How do you get a nanobody to grip a surface where exposed strand backbone and small polar residues lie among flexible lysines and a few hydrophobic side chains? Every polar group that gets buried gives up water and needs a partner in return. That was the problem at this site on large ribosomal subunit protein uL24.

Target sequence: MRLKKNDNVLVIAGKDKGKTGKVRYAFPRTDRVLVEGVNMIKRHSRARGQAKQAGIIEREAPLHVSNLMLLCSKCNKPARIGSRELADGKSVRYCKSCNEVID

Starting nanobody: QVQLVESGGGLVQPGGSLRLSCAASGFNINDYYMNWVRQPPGKGLEWVSGIFVNTNFKTYADSVEGRFTIIRDNDKKMVYLQMTSLKTEDTAVYYCARYDPRRGSNKYDHEGQGTQVTVSS

Structure prediction before any mutation:
């Protein structure tokens, strides 16, 4: 999985198609991410103690990365992510459209 | 001052066509994800289409894909929505809205006043 926390992304498929947001959390094992304000679900919070009313809480649900494209901060457009090795052996991500390192 | 001004709305019959215009001022539209959203009577906002102006990368809601075309004109600082095969369900106020792709927000930072589209027999 090449998306990381704090990447800006565009939703390209599914119910939130056309929305953008920042990756808040990544789940590499399942190729899913939480994107701020995207894939919102409603969850009832239970009343605590003697409270008479429960609230509805909205929060992001994990979204598979196949629904997403990176928004490159260097060229301000949706782009694919590549990997390459630096001279010290460290691996970095780059934008395939503008060829800039994005780490 | 950033401004977005929509125009081109009106009354059309089902199956008809309209072209909406969004005049942009106070910013470079090449830097932005420009969008059309609509609000049907008594309902919330519904995303319709968007364009990354610098690349002509276009996005469409499933309900309008194949019927609507989003178009840029950088020289005139305009974004258009060409609507064809209009249905009564397309009746709404249509807004032009701006997203900054660098900020990672799902909220528009500017929107216009809207233009009314009514599709009725």
């Amino acid at each position: 999985m090449r998306l990381k926390k704090n990447d800006n992304v565009l939703v390209i498929a599914g119910k939130d198609k056309g929305k953008t947001g920042k990756v808040r959390y990544a789940f590499p094992r399942t190729d899913r991410v939480l994107v701020e304000g995207v894939n919102m679900i409603k969850r009832h919070s239970r009343a605590r103690g003697q409270a008479k009313q429960a609230g509805i809480i909205e929060r992001e649900a994990p979204l598979h990365v196949s629904n997403l494209m990176l928004l490159c901060s260097k060229c301000n457009k949706p782009a694919r992510i590549g990997s390459r090795e630096l001279a010290d052996g460290k691996s970095v991500r780059y934008c395939k459209s503008c060829n800039e390192v994005i780490d | 001052q950033v401004q977005l001004v929509e125009s081109g709305g009106g009354l059309v019959q089902p199956g008809g066509s309209l072209r909406l215009s969004c005049a942009a001022s106070g910013f470079n539209i090449n830097d932005y994800y420009m969008n059309w959203v609509r609000q049907p009577p008594g309902k919330g906002l519904e995303w319709v289409s968007g364009i990354f102006v610098n690349t002509n990368f276009k996005t469409y809601a499933d309900s309008v894909e194949g019927r609507f075309t989003i178009i840029r004109d950088n020289d005139k600082k305009m974004v258009y929505l060409q609507m064809t095969s209009l249905k009564t369900e397309d009746t709404a106020v249509y807004y032009c809205a701006r997203y900054d792709p660098r900020r990672g927000s799902n909220k528009y930072d500017h929107e216009g006043q809207g233009t009314q589209v009514t599709v009725s027999s």

All structures here were predicted, and each effect reflects a computed assessment of the interface, not a measurement. Numbering runs sequentially along each chain, with no antibody scheme. Substitutions are always in the binder, and "the template" means the best design at the time.

The first variant combined P101I and G104P. Both old residues made backbone hydrogen bonds, P101 to target N8 and G104 to target K22. The pair seemed to enhance predicted affinity and became the template. I101 kept its bond and added packing against target L71 and N76, P104 rested against target N8 and K22, and binder Y99 gained a hydrogen bond to target N8. Extra nonpolar contact and a stiffer loop may both have helped.

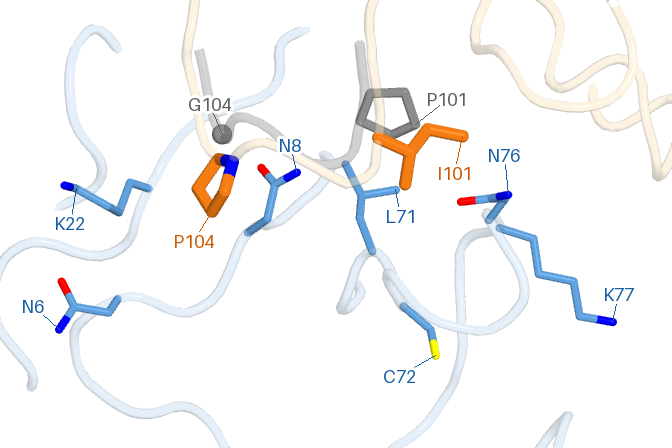
P101I and G104P near target N8, K22, L71 and N76, with old side chains gray, new ones orange and target residues blue. Here and below, any dashes link polar atoms that lie close in one sampled model; the description keeps to bonds found in a majority of the models.

Next came F52Y with S105N. F52 lay against target L10, L71 and P78, while the S105 backbone bonded to target T20. The model suggested that this left affinity far lower than before. No reliable pose emerged, so I can only guess that a hydroxyl was unwelcome in that greasy patch, or that asparagine disturbed the loop.

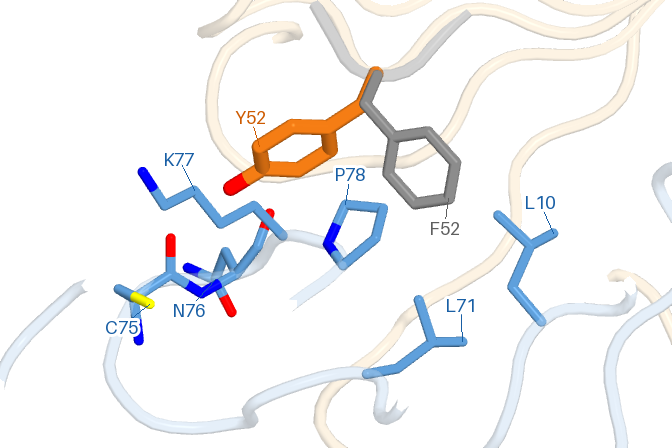
F52Y laid onto the template's pose, beside target L10, L71 and P78.

N54S, P104L and S105P went in together. N54 had bonded to the backbone of target C75 and N76, P104 had contacted target N8 and K22, and S105 had bonded to target T20. Incorporating them was predicted to reduce affinity sharply. S54 only grazed target N76, L104 found no stable partner, and P105 sat against target G21. Binder Y99 also lost its hydrogen bond. Proline has no backbone NH, which might explain the missing bond at 105, but all three positions gave something up.

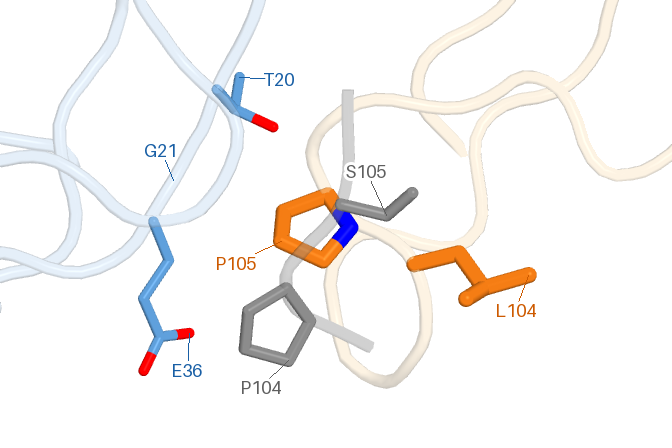
S105P and P104L near target T20, G21 and E36, with the old binder laid onto the new pose.

Another variant carried T55V, R102S and P104L. In the template, T55 leaned on target K77, R102 on target S73, and P104 on target N8 and K22. After these substitutions, the binder was expected to hold on far more loosely than the template did. It could not be placed with confidence. Losing the proline's restraint was one plausible cause among the three changes.

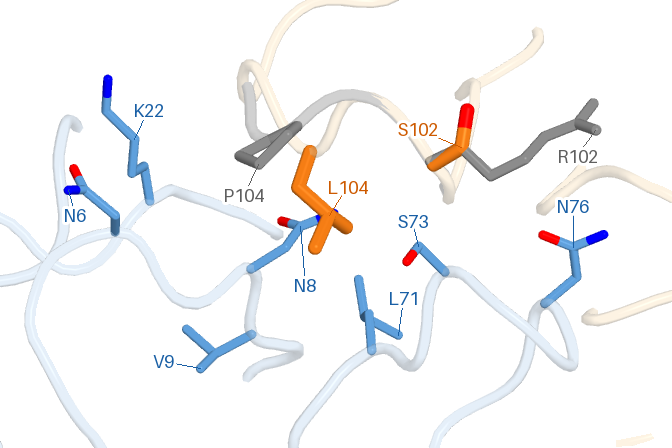
P104L and R102S laid onto the template's pose, near target N8, K22 and S73.

N54M and R102N replaced the asparagine bonded to the backbone of target C75 and N76 and the arginine lying against target S73. Once they were in, the modelled binder bound more loosely. M54 packed against target N76, N102 hardly reached target S73, and binder F52 picked up target K77. Methionine cannot donate a side-chain hydrogen bond, and the new packing apparently did not cover the losses.

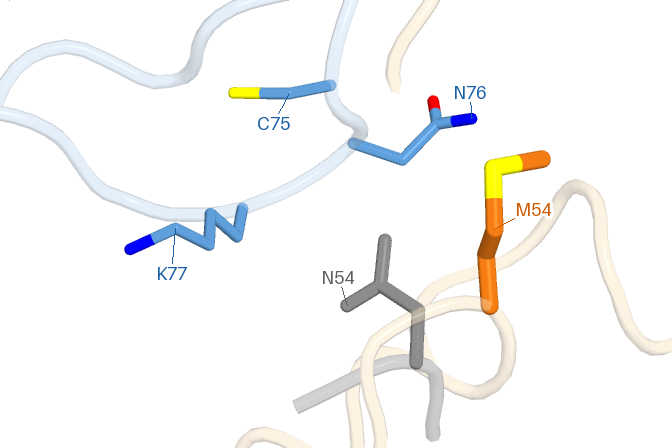
N54M beside target C75, N76 and K77.

F52W was paired with N106D. F52 covered target L10, L71 and P78, whereas N106 only brushed target T20, G21, E36 and G37. The pair seemed to diminish predicted affinity greatly, and gave no dependable structure. The indole may have been too bulky, or the new carboxylate may have been repelled by target E36.

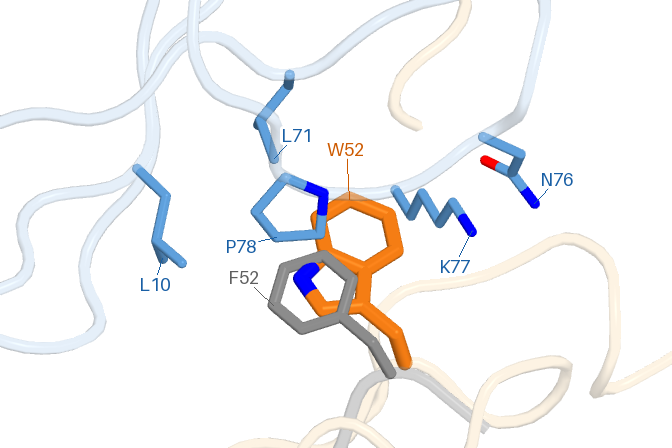
F52W among target L10, L71 and P78.

Y33F and R102S followed. Y33 packed against target L10 and T20 and hydrogen bonded to the backbone of target G18, and R102 touched target S73. The model put affinity far below the template's, without settling on a binding mode. Phenylalanine keeps the ring but lacks the hydroxyl, so that hydrogen bond was a natural suspect, although R102S could also have been responsible.

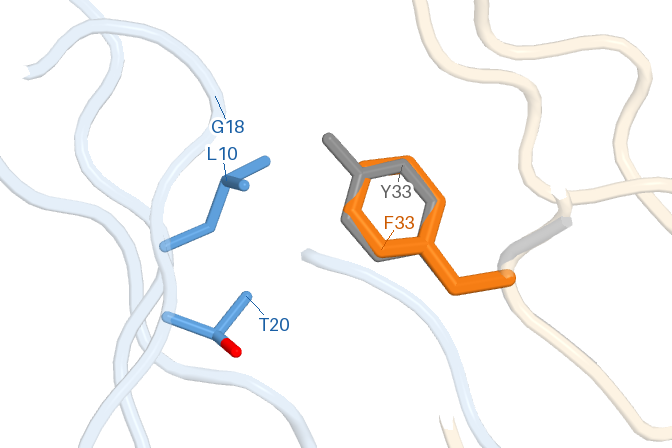
Y33F beside target L10, G18 and T20.

Y33F then appeared with P104L, altering the tyrosine at target L10, G18 and T20 and the proline at target N8 and K22. Incorporating both was predicted to cut affinity severely. Again there was no trustworthy pose. This fitted a role for the hydroxyl without proving it, since P104L had also featured in other poor variants.

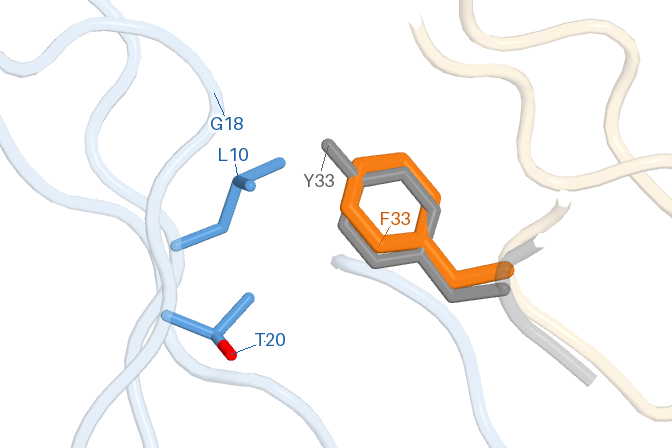
Y33F in this variant, with target L10, G18 and T20.

Y99V and I101L came next. Y99 bonded to target N8 and lay on T20, while I101 bonded through its backbone to target N8 and contacted L71 and N76. Afterwards the modelled binder held on about as tightly as the template, which stayed in place. V99 scarcely met target T20, and L101 kept only target N76. Binder Y33 gained packing on target G18, but binder N54, E65 and P104 lost their links to target N76, K17 and K22, respectively. The contacts did not explain why so much loss cost so little, though the result suggested that Y99 was dispensable.

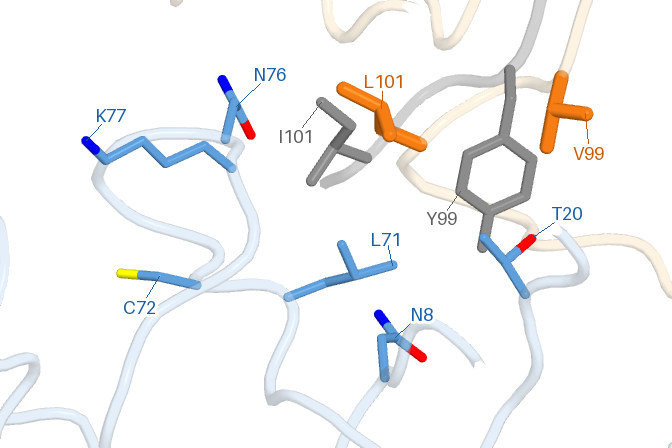
I101L and Y99V near target N8, T20, L71 and N76.

F52W, P104E and S105N changed the ring on target L10, L71 and P78, the proline on target N8 and K22, and the serine bonded to target T20. With this set, the binder was computed to bind far more loosely, and its position was uncertain. Each site had already been changed in a badly weakened variant, so crowding at 52 and a disturbed loop both remained plausible.

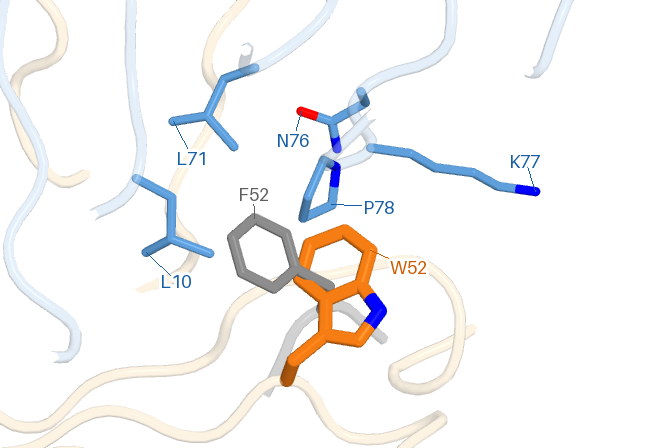
F52W with target L10, L71, N76, K77 and P78.

I101T and R102N altered neighbors. I101 had a backbone bond to target N8 and packed against target L71 and N76, and R102 rested on target S73. The substitutions seemed to diminish predicted affinity. T101 retained the backbone bond and hydrogen bonded to target N76, but no longer packed on L71, and N102 made no lasting contact. Binder N54, Y99 and S105 each lost a hydrogen bond, although Y33 gained packing on target G18. The new polar contact was probably poor compensation for a less well seated loop.

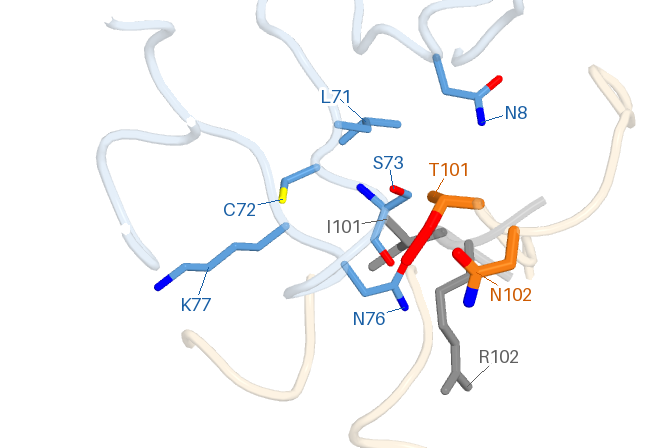
I101T and R102N near target N8, L71, S73 and N76.

F57P arrived with I101A. F57 only skimmed target L10 in this template, while I101 engaged target N8, L71 and N76. The model suggested much lower affinity and offered no convincing pose. Alanine would give up most of the packing at 101, and proline could have distorted the backbone around 57.

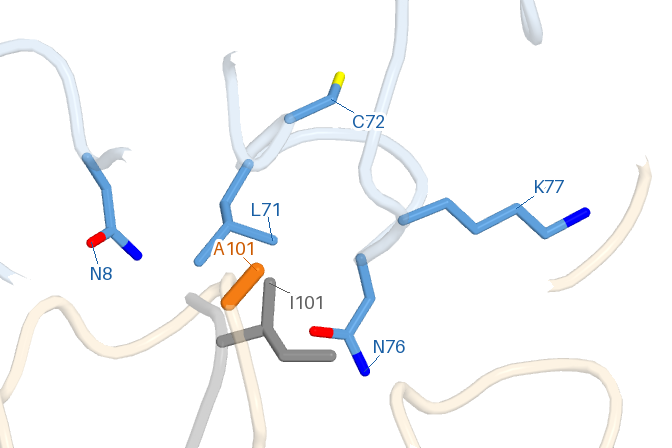
I101A beside target N8, L71 and N76.

Y33N, R102H and N106G replaced the tyrosine on target L10, G18 and T20, the arginine on target S73, and an asparagine lightly touching the target around T20 and G37. Incorporating them was expected to reduce affinity drastically. With no reliable complex to inspect, I suspected the loss of the aromatic ring, perhaps compounded by a floppier loop.

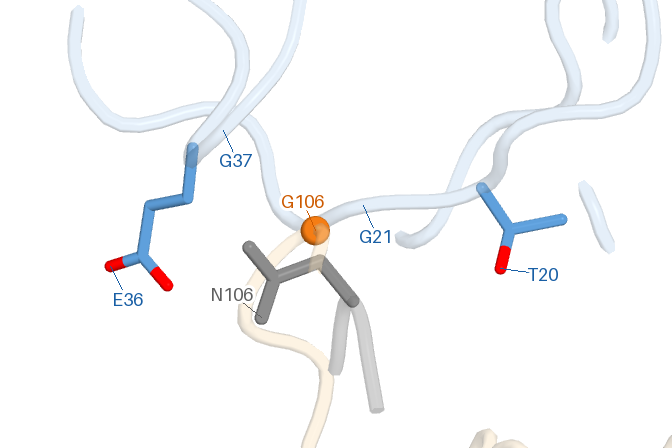
N106G near target T20, G21, E36 and G37.

N54S and P104I revisited the hydrogen bonds to the backbone of target C75 and N76 and the packing on target N8 and K22. After this change, the predicted grip was looser than the template's. S54 made only glancing contact with target N76, as did I104 with target G21 and K22, and binder Y99 lost its bond to target N8. Serine was probably too short, and hydrophobicity alone apparently could not stand in for proline's shape.

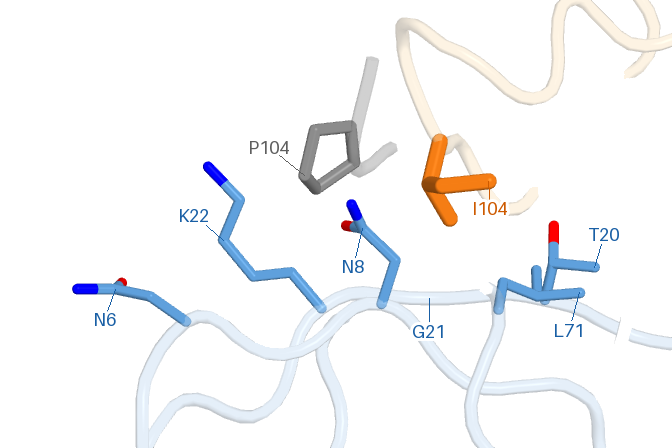
P104I near target N8, G21 and K22.

Y99N was combined with N106S. Y99 bonded to target N8 and packed on T20, while N106 sat loosely by target T20, G21, E36 and G37. Once these were adopted, the binder was predicted to bind more tightly, and this became the template. N99 barely reached target T20, but S106 paired backbone to backbone with T20 and both packed against target G37 and bonded to its backbone. Binder Y33 added packing on target G18, and P104 on target L71. Meanwhile binder N54, E65 and I101 lost polar links to target N76, K17 and N8, respectively. Smaller side chains may have let the loop settle against the strand, though N106 had managed similar contacts in the starting design.

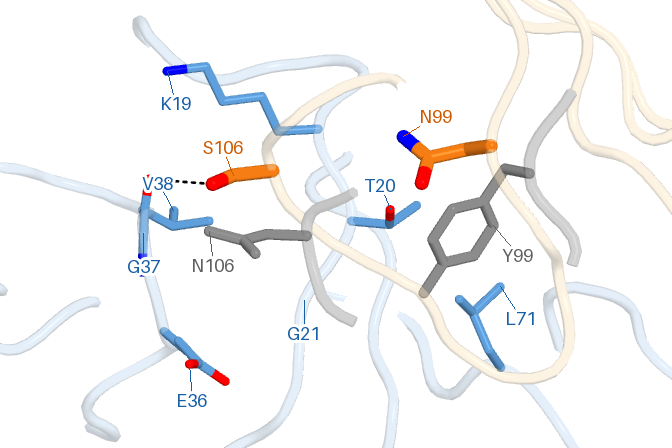
N106S and Y99N near target T20, G21, E36 and G37.

N30G, F57W and R102Q were made on that template. N30 had no consistent target contact, F57 lay on target P78, and R102 now just brushed target N8 and N76. The trio seemed to enhance predicted affinity and was carried forward. W57 spanned target L10, M69 and P78. Q102 bonded through its backbone to target N8, packed on target S73, and hydrogen bonded to the S73 backbone and to target N76. Binder F52 gained target K77, while G30 stayed unengaged. Broader hydrophobic coverage and an amide of suitable reach were the likely gains, but neither was isolated.

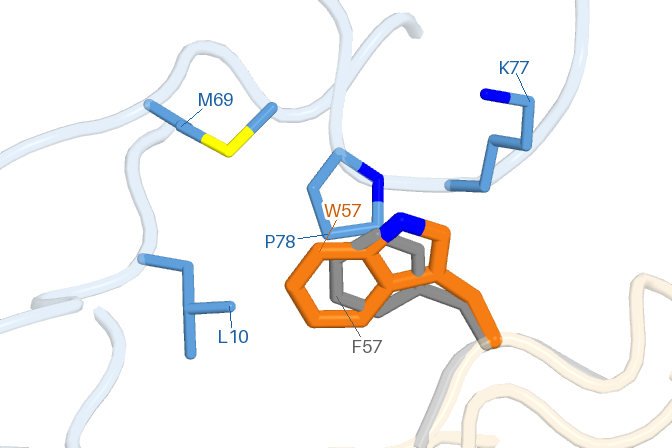
F57W beside target L10, M69, K77 and P78.

W57M and Q102Y then replaced the indole on target L10, M69 and P78 and the glutamine bonded to target N8, S73 and N76. The model suggested that affinity ended up far lower. M57 reached only target P78, and Y102 bonded to and packed on target N76 alone. Binder Y33 and F52 lost packing on target G18 and K77, respectively. A thin chain probably could not cover the patch as the indole had, nor a rigid phenol mimic the glutamine.

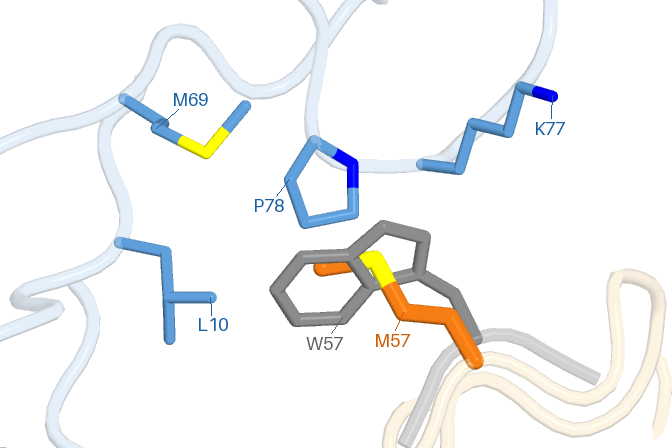
W57M beside target L10, M69, K77 and P78.

I101R and P104V changed an isoleucine resting on target N76 and a proline now nestled among target N8, T20, G21 and L71. Incorporating them was predicted to reduce affinity heavily. R101 had no steady partner, and V104 contacted only target K22. Binder Q102 lost its bonds to target N8 and S73, and W57 came off target M69. A long cation may have been a poor match for this lysine-rich surface, and the loop appeared to have shifted.

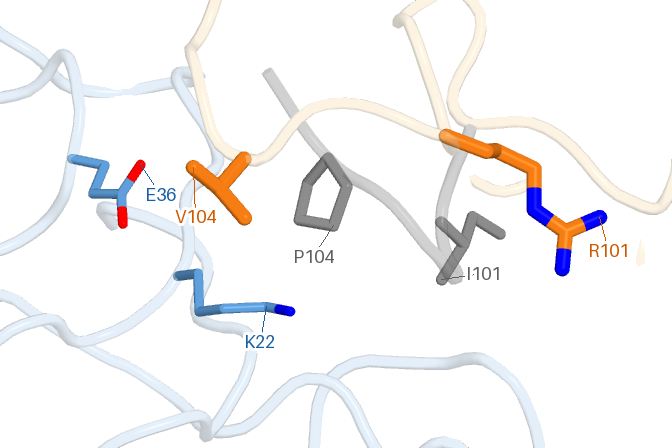
P104V and I101R near target K22 and E36, with the old binder laid onto the new pose.

Q102R and P104L exchanged the glutamine at target N8, S73 and N76 and the proline at target N8, T20, G21 and L71. Afterwards the modelled binder held on more loosely than the template did. R102 made no persistent contact, whereas L104 still packed on target N8, T20 and L71. Binder F52 lost target K77, and W57 lost target M69. Leucine could evidently be accommodated here, so the missing glutamine bonds may have mattered as much as the missing ring.

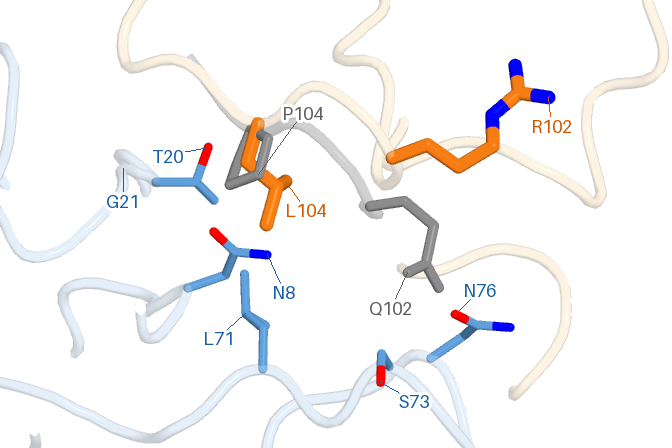
P104L and Q102R near target N8, T20, L71, S73 and N76.

The best design overall carried N30G, F57W, Y99N, P101I, R102Q, G104P and N106S. Its predicted binding was far better than the starting nanobody's, and its interface was modelled with confidence.

Final sequence: QVQLVESGGGLVQPGGSLRLSCAASGFNIGDYYMNWVRQPPGKGLEWVSGIFVNTNWKTYADSVEGRFTIIRDNDKKMVYLQMTSLKTEDTAVYYCARNDIQRPSSKYDHEGQGTQVTVSS

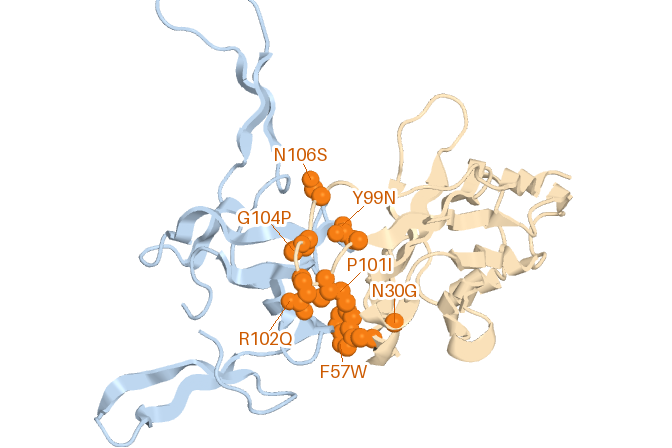
The whole final complex, with the target pale blue, the binder pale orange and side chains that differ from the start as orange spheres.

Taken together, the predictions favored aromatic cover for the target's hydrophobic patch of L10, M69, L71 and P78, supplied by binder F52 and W57. Beside them, binder Y33 offered both a ring and a hydroxyl for the backbone of target G18. Binder W47, Y60 and D62 held target K17 through packing, a backbone hydrogen bond and a salt bridge, though none was varied.

In the binder's long loop, the predictions favored an aliphatic residue at 101, glutamine at 102, proline at 104, and serines at 105 and 106 whose backbones bonded to target T20. Position 99 did not need a ring. They argued against removing the hydroxyl at 33, enlarging 52, replacing the asparagine at 54, giving up the aromatic at 57, making 101 tiny, polar or charged, and swapping out P104. Since every variant changed several residues at once, each of these preferences is an inference from combinations.